Designing a minibinder against a putative bacterial RNA methyltransferase

Target sequence: MYKVAWQLADLKGSELVYDLYTGTGTIANFVAGQAKKVIGLEYVEAAIEDAKVNSSINGISNTEFYAGDMKDLLDDAFLQQHGKPDVVITDPPRAGMHEDVCKMLLKAEPKRIVYVSCNPATQARDLKILSEKYSIVAVQPVDMFPHTMHVENVVSLTIN

Starting binder, 88 residues: DSEKERLNRIIRQMEFLIAFFKVFLKEADDDENAIKMAKEFRRQILINMEERFGLDFEDEKKKLDDMDSEELEELADYLEKILEKLKQ

The predicted pose of the binder on its target:
């Protein structure tokens, strides 16, 4: 799964990347070598602490991690302080993203959004909102683990 | 992995994409941007099915830009029937 997200992010080395719902920072650390900087956001503070340790252990120096509720954390002040992302990678829970998160992505206007989801209904709902400014470039379903029945779908979007 | 297990995984992946598409079409309603994205998503479904099953959808891909919502739903039903035959 992270290989597909990394490939579809199509990073060239100059990008500011936001990794929404970063968890323990697996995707953020995986893509960091191809980005200028990666900012990971996650609700669970313990996961953020693990993400920082994982970056340190792997010798990764261009990641930053912040804990908070996504709809509150990703706001105008955050964008002003850290810069607008060039690329967003998002892997939300089954409920998808809050509408306010989708609206903030539309406002921030990253050139690319990579949306990872296990739930076709909430992914469809969120992508309908994003269709205001985005087009689909690629769709890649994957199995997360060889013996699970769970499908993850990776969609790459580009700004119109 | 057996060839049967590989096929079943690929079918589940395509079923995910079709489920997404059906929900997306209902969400899109008459929204012009959403209909454009639906056509883009359908193109990706056809590409994935061609790659995985060796099928040929060139005629369907050429028609996507001119399809209305009803025609897009008919194509979704057609693709489901293809997947159902592949399960057998």
């Amino acid at each position: 799964m992270y290989k597909v997200a990394w490939q579809l992010a199509d990073l060239k080395g100059s990008e500011l990347v936001y990794d929404l719902y970063t968890g323990t920072g697996t995707i953020a650390n995986f893509v960091a070598g191809q980005a200028k900087k990666v900012i990971g956001l996650e609700y669970v503070e313990a996961a953020i602490e693990d993400a920082k340790v994982n970056s340190s252990i792997n010798g990764i120096s261009n990641t930053e991690f912040y804990a908070g509720d996504m709809k509150d954390l990703l706001d105008d002040a955050f964008l002003q302080q850290h810069g607008k992302p060039d690329v967003v990678i998002t892997d939300p829970p089954r409920a998808g993203m809050h509408e306010d998160v989708c609206k903030m992505l539309l406002k921030a206007e990253p050139k690319r959004i990579v949306y990872v989801s296990c739930n076709p209904a909430t992914q469809a709902r969120d992508l309908k909102i994003l269709s205001e400014k985005y087009s689909i470039v690629a769709v890649q379903p994957v199995d997360m683990f060889p013996h699970t029945m769970h499908v993850e779908n990776v969609v790459s979007l580009t700004i119109n | 992995d057996s060839e049967k297990e590989r096929l079943n995984r690929i079918i589940r992946q395509m079923e995910f994409l079709i489920a997404f598409f059906k929900v997306f079409l209902k969400e899109a309603d008459d929204d012009e941007n959403a209909i454009k994205m639906a056509k883009e998503f359908r193109r990706q479904i056809l590409i994935n099915m061609e790659e995985r099953f060796g099928l040929d959808f060139e005629d369907e891909k050429k028609k996507l830009d001119d399809m209305d919502s009803e025609e897009l739903e008919e194509l979704a039903d057609y693709l489901e029937k293809i997947l159902e035959k592949l399960k057998q």

The site comprised a helical stretch of the target around P120 to S131 and nearby strand residues, including S135 to P141, D143 and V151. Binder helices 1 and 2 lay across it. Below, residues numbered above 100 are the target's and the rest are the binder's. All structures and binding outcomes here were computed, with no experiment behind them. Each round modified the best design so far, called the reference.

1. Looking at E40Q, in helix 2, the predicted binding verdict was favorable. The glutamate had hydrogen-bonded to the target's S135 and the backbone of I136. Glutamine kept both bonds and also packed against I136. A neutral amide can donate as well as accept hydrogen bonds and is cheaper to bury than a carboxylate, which may have suited this strand. E40Q was carried forward.

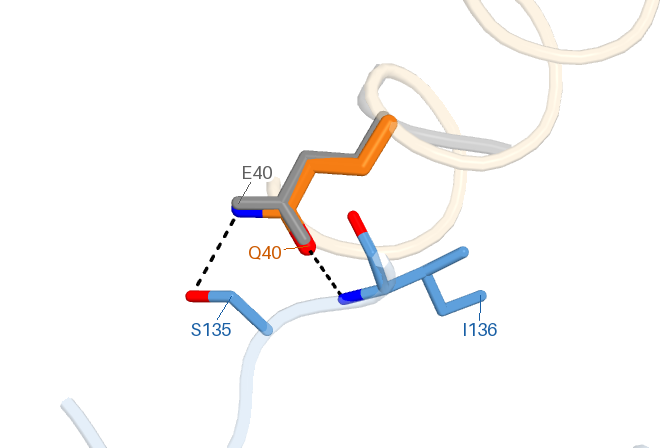
E40Q beside target S135 and I136, with the old side chain in gray, the new one in orange and target residues in blue. Throughout, dashed lines are the polar contacts of just the one model drawn; the text counts only contacts that most of the models share.

2. Variant A34S, in helix 2, gave a large loss in predicted affinity. Alanine had rested against the target's K128, with its backbone hydrogen-bonded to S131. Serine only grazed both, and binder E27 lost its packing against R125 and K128. A small nonpolar side chain seemed to seat better on the target helix. The reference stood.

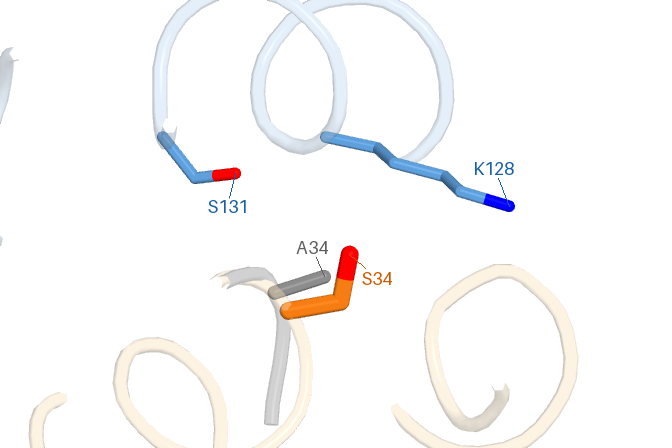
A34S with target K128 and S131.

3. On this prediction, E27D, A34N and F41L together would make binding weaker. In helix 1, E27 had lain along target A124, R125 and K128, whereas the shorter aspartate scarcely reached K128. In helix 2, N34 still met K128 and bonded to S131, while L41 kept the phenylalanine's contact with I136 but lost V139. Reduced reach at 27 and 41 was a plausible cause, and the set was dropped.

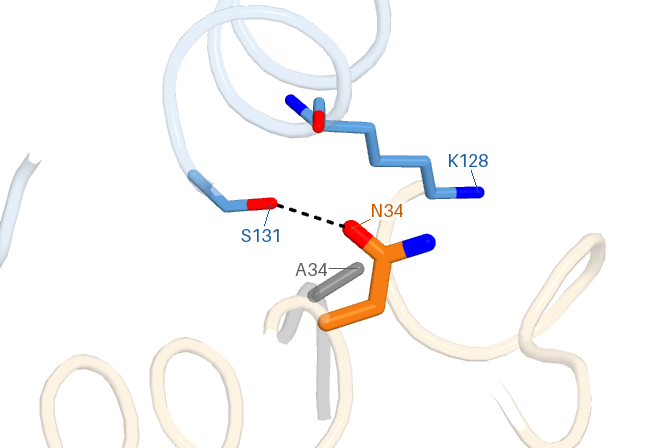
A34N with target K128 and S131.

4. R9Y, F24R and E27Q, all in helix 1, were predicted to be strongly detrimental to binding relative to the reference. Y9 kept the contact with target D143, adding a bond to its backbone and packing against M149. However, R24 gave up the phenylalanine's hydrophobic contact with L127, and Q27 lost K128 and only brushed A124 and R125. The weakened hold on the target helix probably outweighed the new contacts. None was kept.

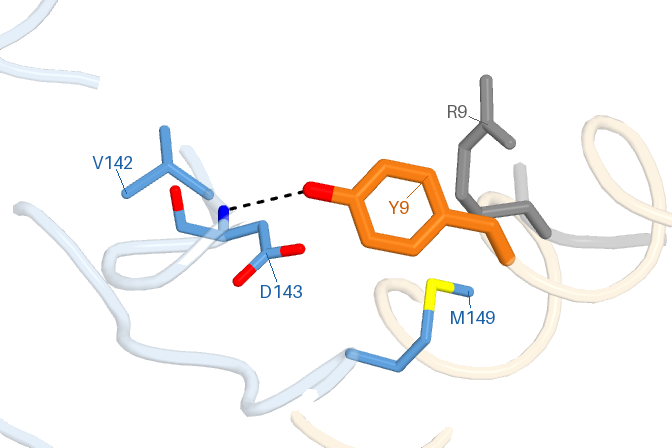
R9Y with target V142, D143 and M149.

5. When introduced into this binder, R9I, L17F and Q40K severely impaired predicted binding. In helix 1, I9 still lay against target D143, and F17 met V139 and P141 as leucine had. K40 lost the hydrogen bonds to S135 and I136. That was the clearest local damage, although this round could not separate the three substitutions. The reference was unchanged.

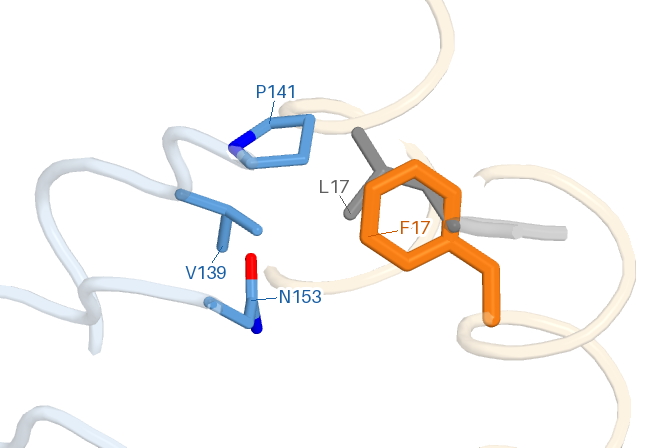
L17F with target V139, P141 and N153.

6. For F41Y, N48Q and R52K, all in helix 2, the computed verdict was roughly neutral. Y41 retained the packing on target I136 and V139 and added a hydrogen bond to N153. Q48 bonded to the V139 backbone as asparagine had, and K52 gave up only a marginal contact with Q140. These conservative substitutions preserved the main interactions, but the extra bond brought no evident net benefit. They were not adopted.

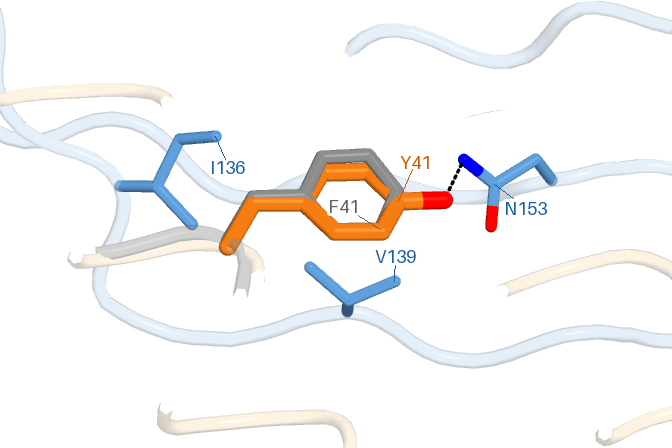
F41Y with target I136, V139 and N153.

7. The variant with E27R, N33S and Q44L showed a loss in predicted affinity. R27 kept its backbone bond to target K128 but stopped packing against it, perhaps because like charges repel. In helix 2, S33 added a hydrogen bond to S131. L44, lacking glutamine's amide, lost the bond to the V137 backbone and traded contact with V139 for I136. The blame could not be divided, and the reference stood.

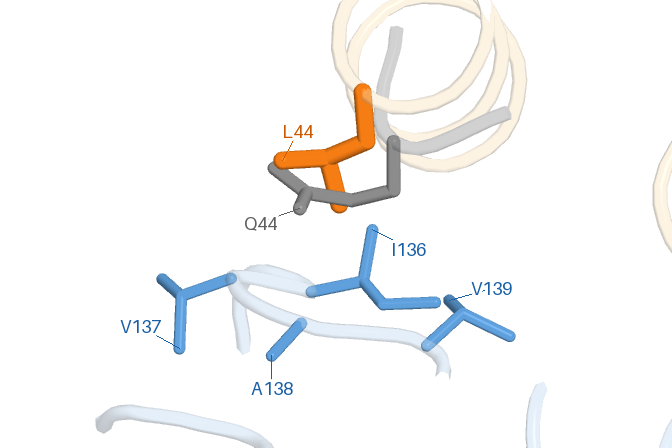
Q44L with target I136, V137, A138 and V139.

8. Q40K alone was predicted to make binding much weaker. As in round 5, lysine hardly touched target S135 and I136, and binder E27 came away from A124 and R125. Glutamate and glutamine can both accept hydrogen bonds through their side chains, whereas lysine can only donate, which may explain why it failed to hold the strand. This substitution could have accounted for round 5 by itself. Q40 stayed.

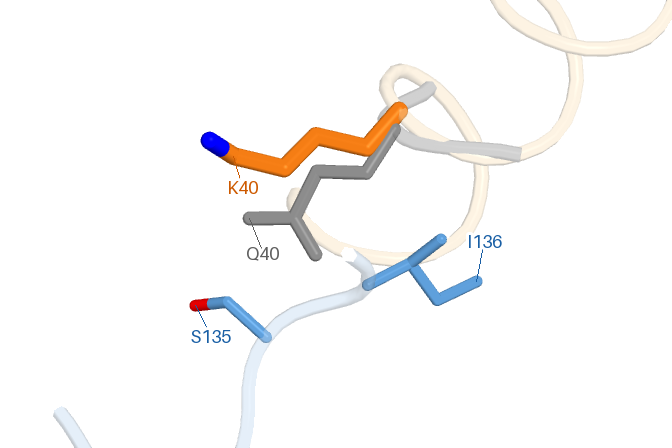
Q40K with target S135 and I136.

9. A28G, in helix 1, was likely detrimental to binding in the model. Alanine had only skimmed target K128, and glycine made no lasting contact. Nearby, binder F24 lost L127, and E27 lost A124 and R125. Because glycine favors helices less than alanine does, the cost may have come from loosening the segment that presented those side chains. A28 was retained.

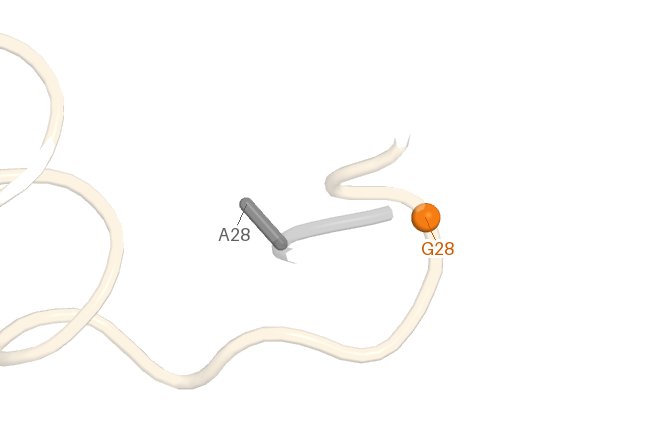
A28G, with the old binder laid onto the new pose and no target residue close enough to be drawn.

10. Introducing R12H, L17A and I82V improved predicted binding. H12 largely withdrew from the arginine's contact with target M149, A17 kept P141 but released V139, and position 82, in helix 4, stayed off the interface. Meanwhile binder F20 gained S117 and C118, and Q13 gained D143, although Q44 lost its bond to V137. Smaller side chains may have let helix 1 settle more snugly, but no single substitution could be credited. All three joined E40Q in the reference.

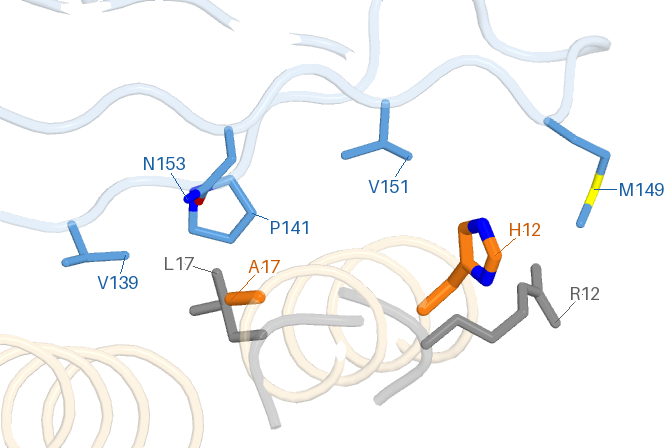
L17A and R12H with target V139, P141, M149, V151 and N153.

11. Looking at F20W, V23Y and Q44R, the modelled verdict was unfavorable. W20 touched the same target residues as phenylalanine, S117 to P120, Q123 and N153. Y23 added A121 to the valine's contact with P120, and R44 still lay along V137 to V139. Elsewhere, binder N48 and R52 lost hydrogen bonds to Q140 and P141. The added bulk may have shifted the binder, since local contacts did not explain the loss. The set was discarded.

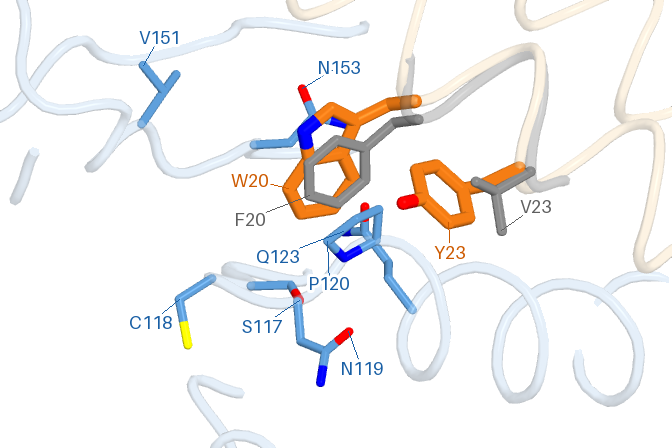
F20W and V23Y with target S117 to P120, Q123, V151 and N153.

12. R9K, Q13Y and N33F together produced a large drop in computed affinity. K9 lost the arginine's faint contacts with target D143 and P146. Y13, in helix 1, bonded to the P141 backbone but gave up V142 and D143, while F33 added E132 to its contact with S131. Binder M14 and A17 both left P141, suggesting that helix 1 had been displaced. The reference was unchanged.

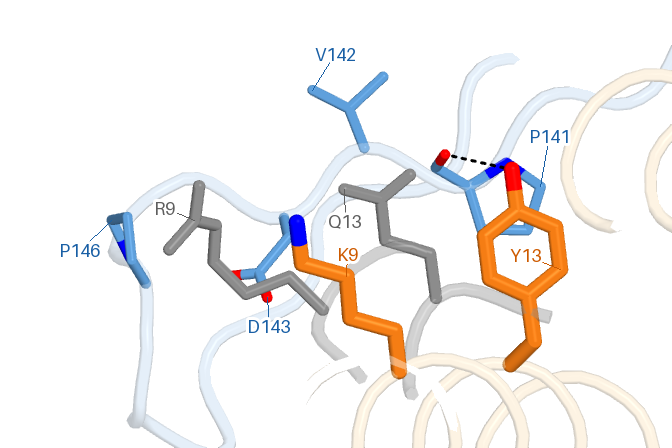
Q13Y and R9K with target P141, V142, D143 and P146.

13. On this prediction, F24R, A34H and M37L would make binding far weaker. R24 bonded to the backbone of target A124 but, as in round 4, abandoned L127. H34 touched K128 yet lost the backbone bond to S131. L37, in helix 2, no longer reached Y134 as methionine had. Together they probably spoiled the close, largely nonpolar fit around L127, and none was kept.

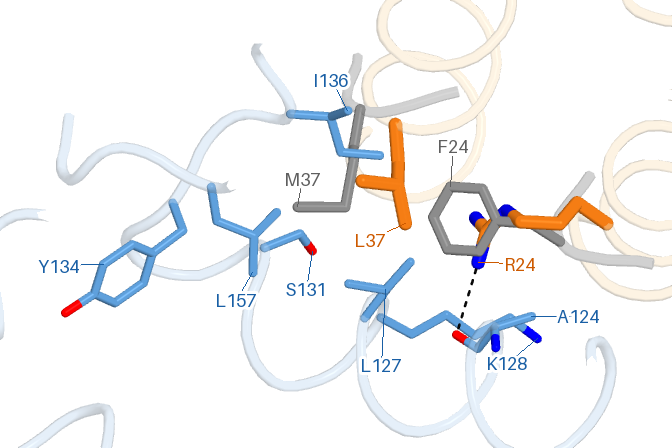
M37L and F24R with target A124, L127, K128, S131, Y134 and I136.

14. Q44V was predicted to be strongly detrimental relative to the reference. Valine packed against target V137, A138 and V139 just as glutamine had, so these contacts did not explain the result. Farther away, binder Q13, M14 and F20 lost D143, P141 and S117, respectively. Valine's branched side chain, a poor helix former, may have disturbed the binder's geometry. Q44 stayed.

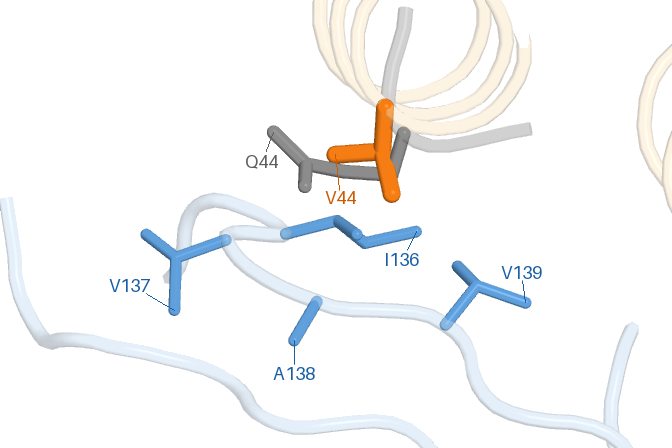
Q44V with target I136, V137, A138 and V139.

15. When introduced together, M14W, F20Y and F41M improved modelled binding. In helix 1, W14 extended the methionine's contact with target P141 to V139 and Q140. Y20 hydrogen-bonded to the backbones of S117 and N119 while still packing against P120, Q123 and N153. M41 preserved the contacts with I136 and V139. Broader packing and a well-placed hydroxyl plausibly outweighed the bonds lost by binder N48 and R52, though no substitution was tested alone. All three were carried forward.

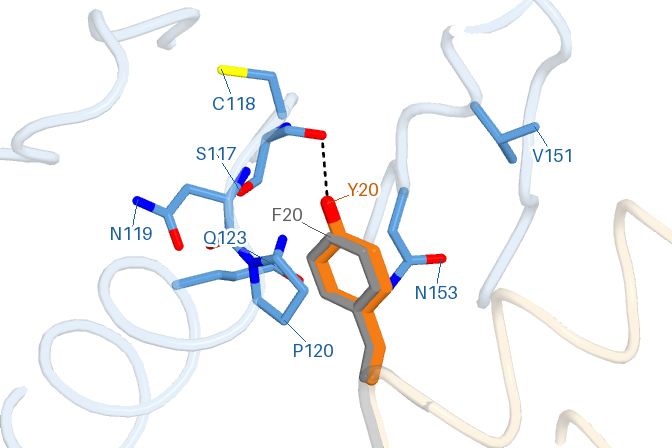
F20Y with target S117 to P120, Q123, V151 and N153.

16. For Q13N, F16Y and I45E, the predicted verdict was strongly unfavorable. The shorter N13 kept target P141 but lost D143. Y16, in helix 1, met V151 as phenylalanine had, and E45, in helix 2, remained only marginally in touch with V139. Binder R9 lost its salt bridge to D143, and W14 left V139 and Q140. A weaker hold on this end of the site was a likely cause, and the set was dropped.

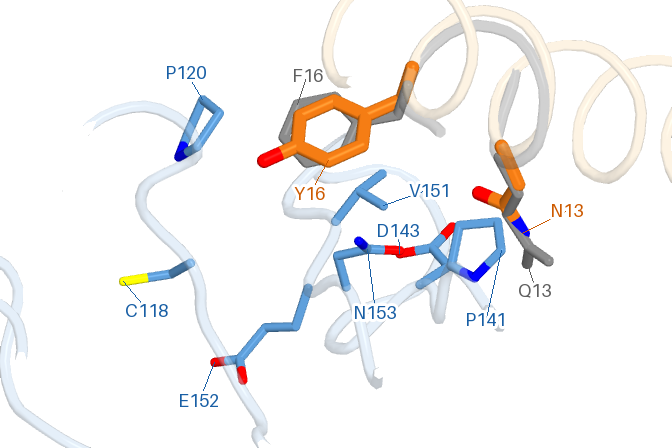
Q13N and F16Y with target P141, D143, V151 and nearby residues.

The best design came from round 15 and carried R12H, M14W, L17A, F20Y, E40Q, F41M and I82V. It was predicted to bind far better than the starting binder, with a confidently modelled interface.

Final sequence: DSEKERLNRIIHQWEFAIAYFKVFLKEADDDENAIKMAKQMRRQILINMEERFGLDFEDEKKKLDDMDSEELEELADYLEKVLEKLKQ

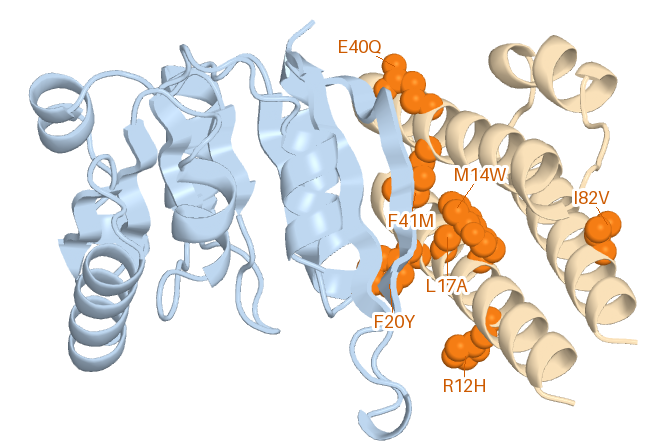
The final complex, with the target in pale blue, the binder in pale orange and side chains that differ from the start as orange spheres.

Against the target helix, the predictions favored hydrophobic F24 and M37 beside L127, a long acidic E27 along K128, and alanine at 28 and 34. Along the target strand, they favored glutamine at 40 for hydrogen bonds to S135 and I136, glutamine at 44, and a side chain at 41 that covered both I136 and V139. Around P141 and P120, they favored Q13 and, as parts of combined changes, a large W14, a small A17 and a Y20 able to bond to the target backbone.

The clearest substitutions to avoid, each predicted to weaken binding on its own, were A28G, A34S, Q40K and Q44V. Arginine at 24 and replacements for Q13 or E27 also fared poorly, although they were only tested alongside other changes.